An arginine surrounded by leucines marks a helical face of the DUF465 domain-containing protein from an unclassified Nitrobacter. Its tip is charged and its stem is hydrocarbon, so it can meet a partner through either kind of chemistry. The binder addressing this face is a nanobody. Every structure and every verdict on binding here comes from computation, and none from measurement.

Target sequence: MHHVLIQERTKQLISDLRGLIHLLDRNIQLAEKAQNSGIPNLDRLASARKLKGRKDALIATICRLR

Starting nanobody: DVQLVESGGGLVQPGGSLRLSCAASGDPFFEYIMGWYRQAPGKQRELVATIFPLGRAEYADSVKGRFTISRDNAKNTVYLQMNSLRPEDTAVYYCNAKDVAKILTDEGYWGQGTLVTVSS

In silico complex, binder last:
């Protein structure tokens, strides 16, 4: 019983993290699309790199939870 | 750094209601798990409610059905609506913010606390 409840809470947290990764992916794609449109913006490129770093941190957290 | 300021505490009769607010400032990452904890005199600090970045909430058994946590990401504010208050809800209530990517290392940021007293 207790072990099953811990597993379910961990699955729920991983689901939350995957939802956040999906949202970050969308924002990364938007930032990269703006950079590729022929007028590069260094703030948008720096934002895309920051968001990729956050995505990697979330993926690493999921791996540690599994 | 994240700074947290709680408000809304006070004196209320049993059966009454209060709404606590916690305004967050600093990095506007929506990736924080926000929580309310409380500590009564002579007792350990205990978790009351948490709300995850995408809105999923969890509650301590002692407050389920009476308390509701919510967040407004546009205002970087988390709320605790406390209904059907009981004398045992008397405590200092603390806001906490934890970066979801650092959940396994635990630290987080804390506010100064706001006192809730439930008494006749």
């Amino acid at each position: 019983m207790h072990h099953v409840l811990i597993q379910e809470r961990t699955k729920q947290l991983i689901s939350d993290l995957r939802g956040l990764i999906h949202l970050l992916d969308r924002n990364i794609q938007l930032a990269e699309k703006a950079q590729n449109s022929g007028i590069p913006n260094l703030d948008r490129l720096a934002s895309a790199r920051k968001l990729k770093g956050r995505k990697d941190a979330l993926i690493a957290t999921i791996c540690r939870l599994r | 750094d994240v700074q947290l300021v709680e408000s809304g505490g006070g004196l209320v009769q049993p059966g009454g209601s209060l709404r606590l607010s916690c305004a967050a400032s600093g990095d506007p990452f929506f990736e924080y798990i926000m929580g309310w904890y409380r500590q009564a005199p002579g007792k350990q600090r205990e978790l009351v409610a948490t709300i995850f970045p995408l809105g999923r909430a969890e509650y301590a058994d002692s407050v389920k059905g009476r308390f509701t946590i919510s967040r407004d990401n546009a205002k970087n504010t988390v709320y605790l609506q406390m209904n059907s208050l009981r004398p045992e809800d008397t405590a200092v209530y603390y806001c906490n913010a934890k970066d979801v990517a650092k959940i396994l290392t635990d630290e987080g940021y804390w506010g100064q606390g706001t006192l809730v007293t439930v008494s006749s």

Numbering runs sequentially along each chain and follows no antibody scheme, and replacements are always in the binder. The arginine is target R54, which initially forms salt bridges with binder E31 in CDR1 and D99 in CDR3. CDR2 covers the target helix from Q12 to L20, while CDR3 reaches along the stretch from A57 to L65. The starting design is the first running best.

The first mutant is P53L+L54V+A101W. In CDR2, P53 rests on target L20, and L54 on target G19 and L20. In CDR3, A101 touches target A57, and its backbone hydrogen-bonds to target T61. The result is a large predicted loss, with no reliable placement of the binder. Tryptophan may be too bulky here, or removing proline may reshape CDR2, but the effects cannot be separated.

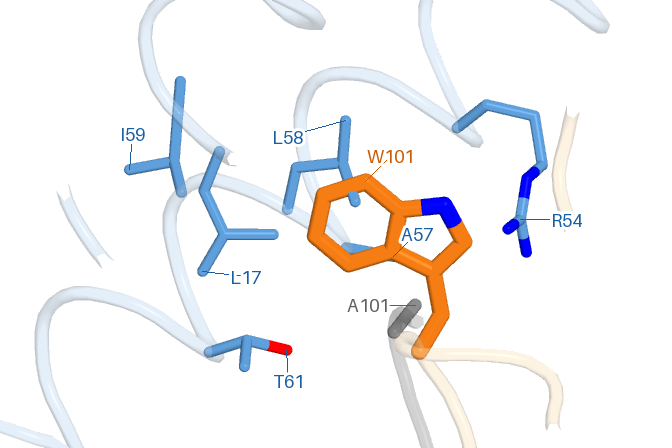
A101W laid onto the earlier design's pose near target R54, A57, L58 and T61, with the old side chain gray, the new one orange and target residues blue. Each close-up shows one of several predicted models, with close polar atoms joined by dashes; the text follows the consensus of the predictions, so the two can differ.

L104F changes a CDR3 leucine that lies against target R64 and L65. The modelled interaction is essentially unchanged. Phenylalanine keeps the same partners, while binder I103 shifts from target L13 to T61. This spot seems to accept either hydrophobic shape, and the starting design remains the running best.

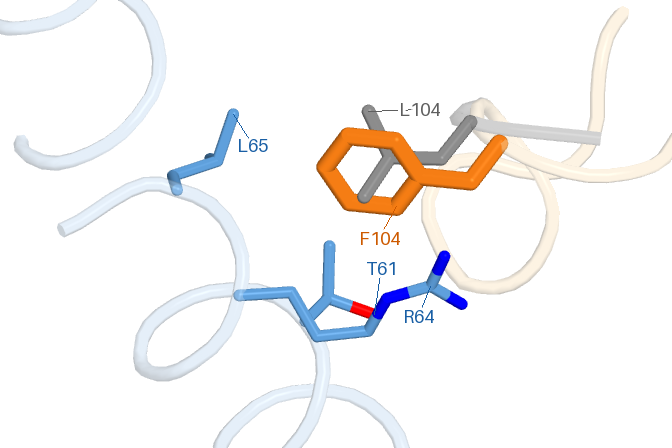
L104F beside target T61, R64 and L65.

F52H+L104G alters the same leucine together with F52, whose ring in CDR2 meets target L13 and D16. The modelled interaction becomes much weaker, and no dependable pose emerges. Histidine is more polar than phenylalanine and glycine has no side chain, so the mutant probably gives up nonpolar contact in both loops.

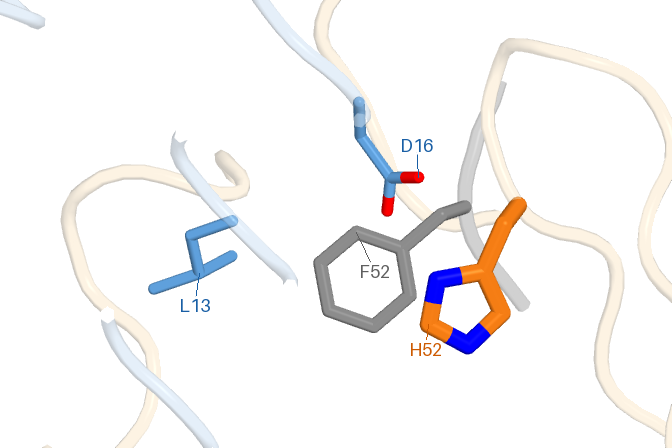
F52H beside target L13 and D16.

In A101V+L104F, the alanine at target A57 and T61 is replaced along with the leucine at target R64 and L65. This brings a predicted gain, and both replacements enter the running best. V101 touches target R54, A57 and L58, although the backbone hydrogen bond is gone. F104 and I103 behave as they do with L104F alone. Since that mutant is neutral, valine is the likely source of the gain, filling space that alanine leaves open.

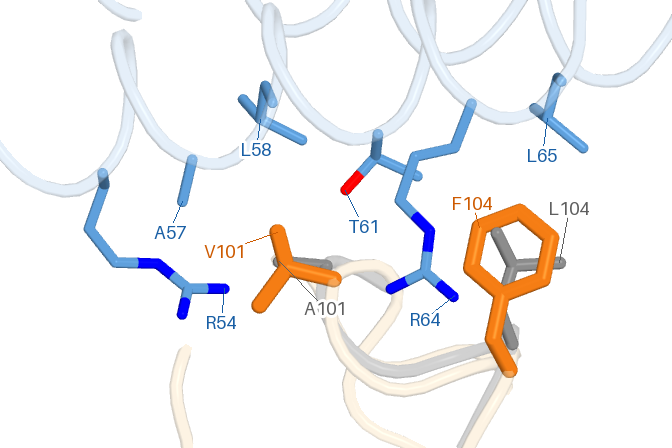
A101V+L104F along target R54, A57, L58, T61, R64 and L65.

D27L+E58Y replaces acidic residues at the margins: D27 in CDR1 has no lasting contact, and E58 in CDR2 only grazes target Q12. A large predicted loss follows, and the binder cannot be placed with confidence. The old contacts do not explain this, though the lost negative charge might matter against a target rich in arginine and lysine.

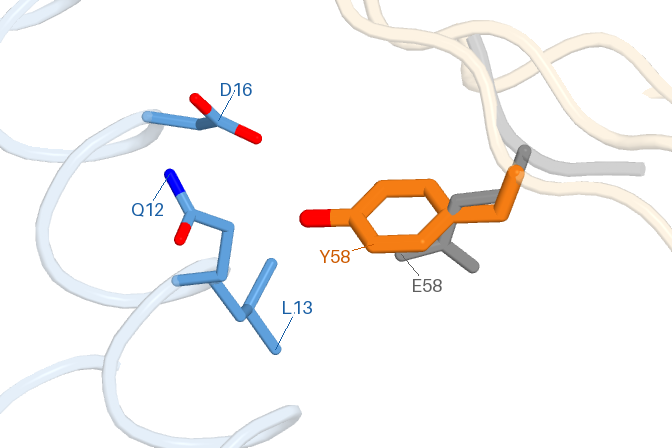
E58Y near target Q12, L13 and D16.

Next comes E31W+L54M+R56N. E31 pairs with target R54, and binder L54 covers target G19 and L20. R56, in CDR2, lies against target Q12 and D16, with a hydrogen bond to the former and a salt bridge to the latter. The modelled interaction gets weaker. W31 reaches target L20, L24 and R54, but M54 keeps only L20, and N56 merely touches Q12. The lost polar bonds may outweigh the new nonpolar contact.

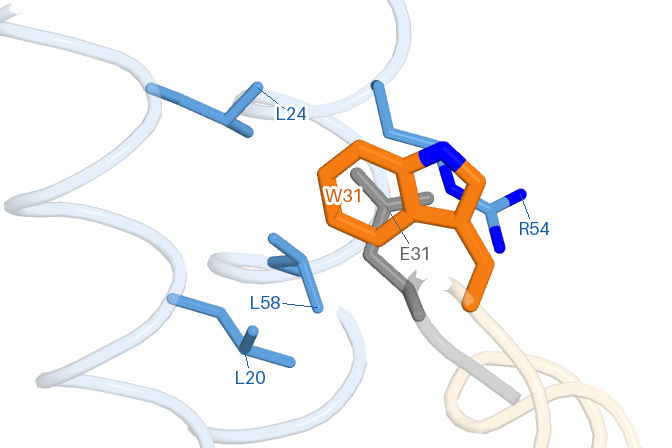
E31W among target L20, L24, R54 and L58.

F29W+V100Y combines a CDR1 position lacking steady contact with the CDR3 valine that sits on target L17. The outcome is a predicted loss. W29 finds no partner, while Y100 retains target L17 and hydrogen-bonds to target D16. Binder E58 gains a salt bridge to target R9, but binder L54 leaves target L20, V101 leaves target R54, and R56 loses its hydrogen bond. The larger rings may be pushing the loops out of position.

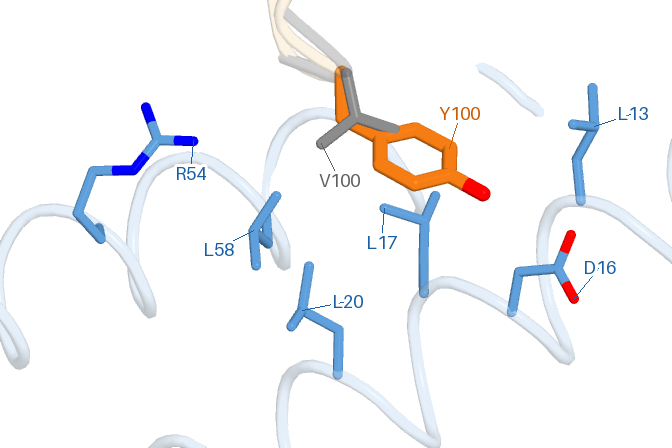
V100Y near target D16, L17, L20 and L58.

E31M+A57T+I103L changes the glutamate paired with target R54, a CDR2 alanine with no steady contact, and the CDR3 isoleucine on target T61. The modelled interaction grows stronger, making this the running best. M31 lies across target L20, L24 and R54. T57 makes no lasting contact, and L103 just brushes target L13 and T61. Binder P28 now meets target R54, which V101 leaves, and salt bridges join binder D27 to target K50 and binder E58 to target R9. Methionine plausibly suits the leucines and the arginine's stem, but its contribution is not isolated.

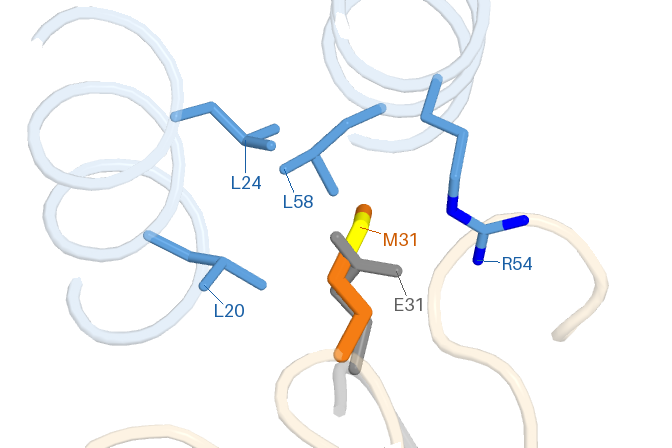
E31M among target L20, L24, R54 and L58.

F52H+R56M replaces the ring against target L13 and D16 and the arginine that bridges to that same aspartate. The predicted loss is large. H52 only skims its partners, and M56 touches target Q12 with no salt bridge. CDR2 appears to lose nonpolar contact and charge pairing together. Both mutants containing F52H fare badly, though each carries another replacement.

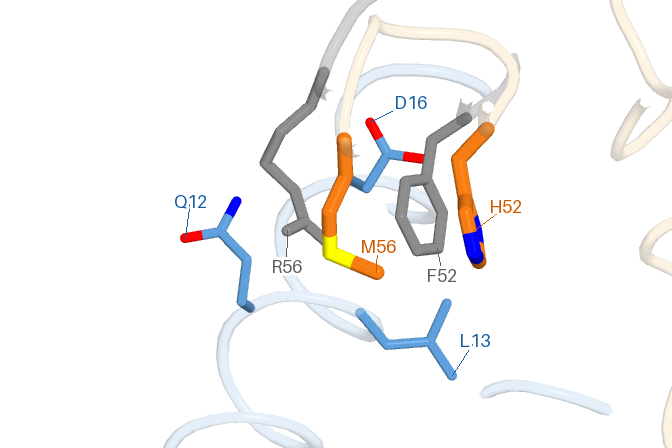
F52H+R56M beside target Q12, L13 and D16.

F52L+F104W revisits F52, at target L13 and D16, along with F104, which now spans target T61, R64 and L65. Here the modelled interaction weakens. W104 keeps its partners, but L52 no longer reaches target L13, and the outlying contacts of binder D27, P28 and E58 disappear. Hydrophobicity alone may not suffice at position 52, although the bulkier tryptophan could also shift the binder.

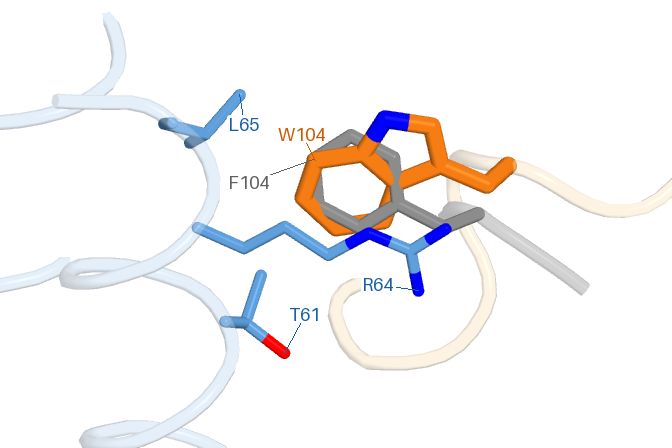
F104W beside target T61, R64 and L65.

In F30M+D99N, the old CDR1 phenylalanine covers target L20, L23 and L24, and the old aspartate pairs with target R54. There is no appreciable predicted gain or loss, so the running best stands. M30 holds only target L24, N99 has no steady partner, and M31 moves from target L20 and L24 to L58. The salt bridge from binder D27 also goes. Flexible methionines may compensate by rearranging, and the D99 bridge seems dispensable in this setting.

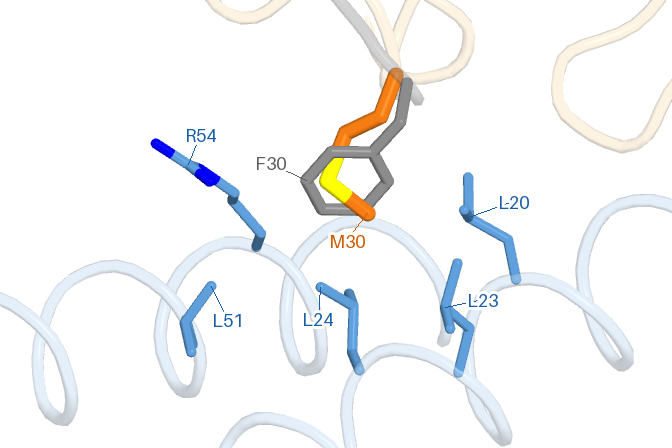
F30M near target L20, L23, L24 and L51.

L54S+V100T puts hydroxyl groups in place of the leucine at target G19 and the valine at target L17 and L58. The modelled interaction stays about level, and neither replacement is kept. S54 hydrogen-bonds to target D16, T100 touches target L17 and L20, and binder D27 again releases target K50. Threonine preserves valine's shape, and serine's hydrogen bond may offset the lost leucine contact.

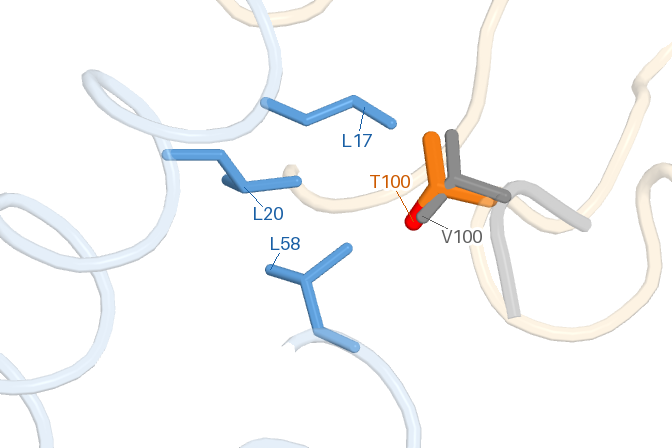
V100T near target L17, L20 and L58.

D27N+I33T changes the aspartate paired with target K50 and a CDR1 isoleucine in glancing contact with target L13. The modelled interaction weakens sharply. Neither new residue has a steady partner, binder P28 leaves target R54, and V100 leaves target L58. Because the K50 bridge also vanishes in neutral mutants, its loss is an incomplete explanation. I33 may support the surrounding loops.

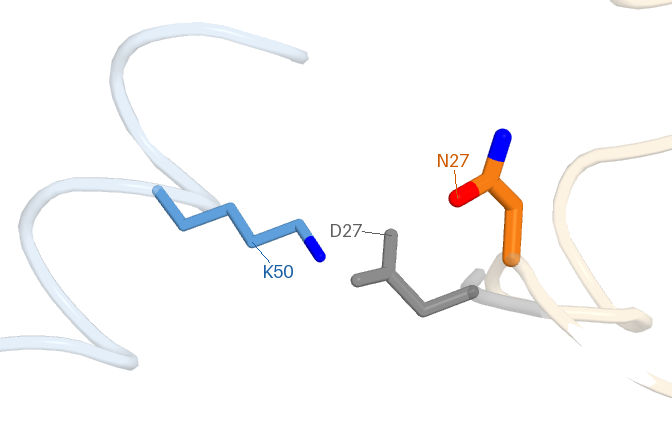
D27N beside target K50.

G108I adds a branched side chain at a CDR3 position with no steady target contact. It yields a predicted gain and becomes the running best. I108 has no lasting contact either, but L103 settles onto target T61, while the bridge from binder D27 to target K50 lapses. The effect is presumably indirect, with isoleucine restricting a loop that glycine leaves flexible.

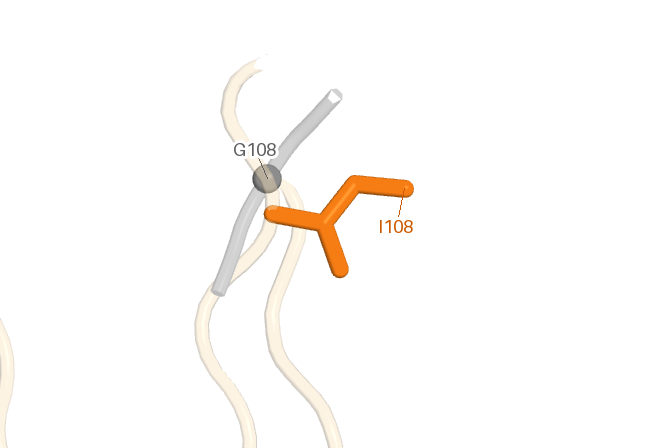
G108I, with no target residue close enough to be drawn.

P28F+V101I enlarges the CDR1 proline touching target R54 and the valine on target A57 and L58. The modelled interaction strengthens, and both replacements pass into the running best. F28 spreads over target K50, L51 and R54, while I101 adds target R54 to valine's partners. Together they appear to enclose the arginine in nonpolar surface, with the ring also covering leucine and the stem of lysine. Their separate shares are unknown.

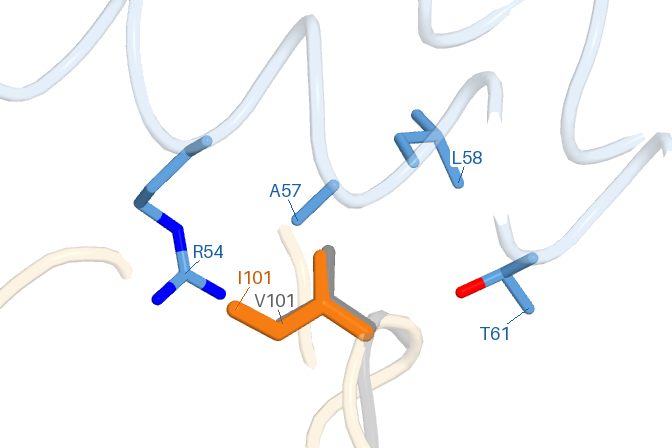
V101I beside target R54, A57, L58 and T61.

F30H+M31I+I101Y alters F30, on target L20, L23 and L24; M31, on target L20, L24 and R54; and I101, on target R54, A57 and L58. A predicted loss results. Y101 retains its partners, but H30 and I31 have no steady contacts, and F28 slips off target L51 and R54. CDR1 seems to disengage, perhaps because polar histidine and shorter, branched isoleucine suit the leucine patch poorly.

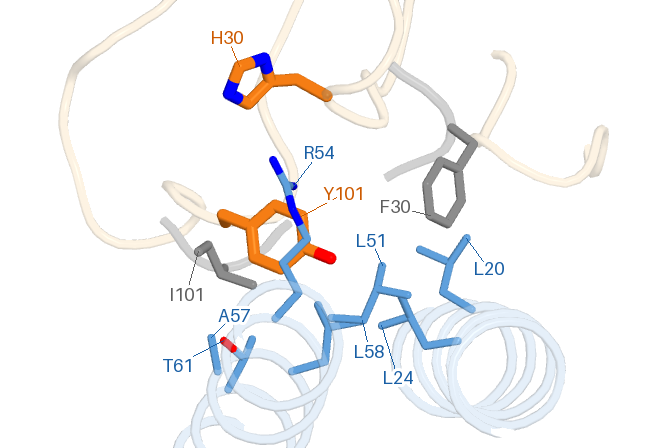
F30H+I101Y near target L20, L24, R54, A57 and L58.

F28K exchanges the ring over target K50, L51 and R54 for a positively charged chain. The modelled interaction is weaker. K28 touches only target R54. Binder D27 forms salt bridges with target K50 and R54, but D99 loses its own, F30 leaves target L23, and M31 leaves target L24. This single replacement shows that the model prefers phenylalanine to lysine here, probably because lysine covers less surface and brings like charges together.

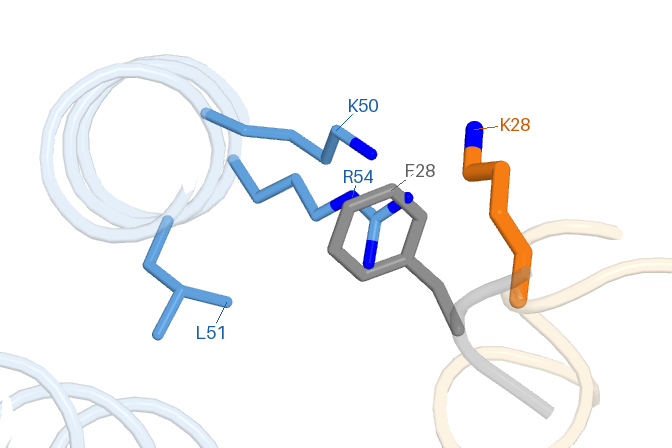
F28K beside target K50, L51 and R54.

L54M+E58Y+D99Y replaces the leucine on target G19 and L20 and the acids paired with target R9 and R54, respectively. It gives a predicted loss. M54 keeps leucine's contacts, Y58 has no steady partner, and Y99 hydrogen-bonds to target R54, which I101 no longer touches. Since the mutant with N99 holds level, the lost R9 bridge or crowding by tyrosine is a likelier cause than the missing charge at 99.

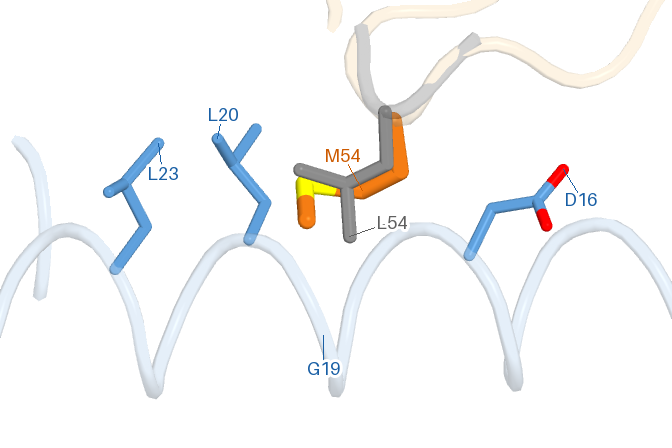
L54M near target D16, G19, L20 and L23.

F30T+E58D+D99G shortens the residue covering target L20, L23 and L24, along with the acids bridging to target R9 and R54. The predicted loss is large, and no trustworthy pose remains. Threonine may leave the leucines uncovered, aspartate may fall short of target R9, and glycine may loosen CDR3, but none of these can be singled out.

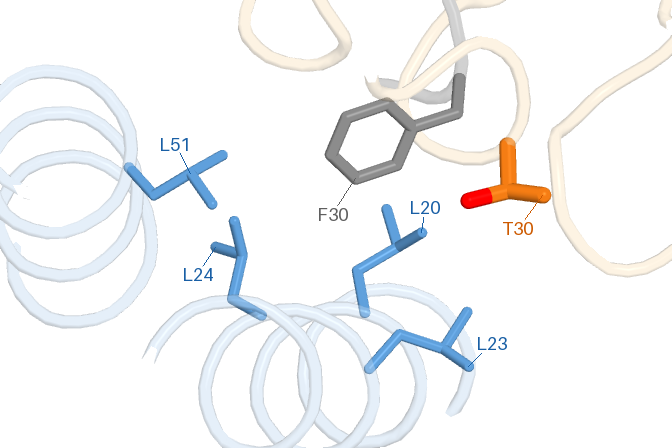
F30T near target L20, L23, L24 and L51.

The best design overall is the one reached with P28F+V101I. Relative to the start it carries P28F+E31M+A57T+A101I+I103L+L104F+G108I, with a large predicted gain and a confidently modelled interface.

Its sequence is: DVQLVESGGGLVQPGGSLRLSCAASGDFFFMYIMGWYRQAPGKQRELVATIFPLGRTEYADSVKGRFTISRDNAKNTVYLQMNSLRPEDTAVYYCNAKDVIKLFTDEIYWGQGTLVTVSS

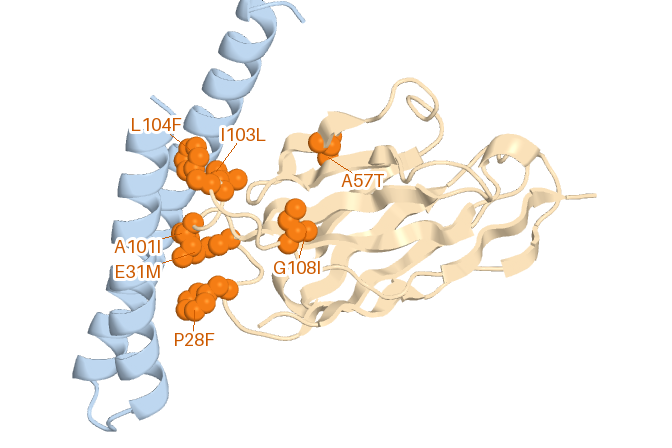
The whole final complex, with the target pale blue, the binder pale orange and side chains that differ from the start as orange spheres.

The predictions favor a binder that treats target R54 and the neighboring leucines as one largely nonpolar surface. That means an aromatic ring at binder position 28, sizeable hydrophobic side chains at 30 and 31, and valine or isoleucine at 101. Farther along CDR3, they favor a compact residue at 100 against target L17, leucine or phenylalanine at 104 against target R64 and L65, and isoleucine over glycine at 108, apparently for loop support.

Across the site, the favored arrangement keeps binder F52 on target L13 and P53 on target L20, with R56 pairing with target D16 and E58 with target R9. The salt bridges from binder D27 and D99 look less essential, and binder position 54 can accept serine. Lysine at 28 is the clearest thing to avoid. The predictions also caution against large rings at 100 and 101, histidine or threonine at 30, and replacing D27, I33, F52, R56 or E58, though that evidence comes from combined replacements.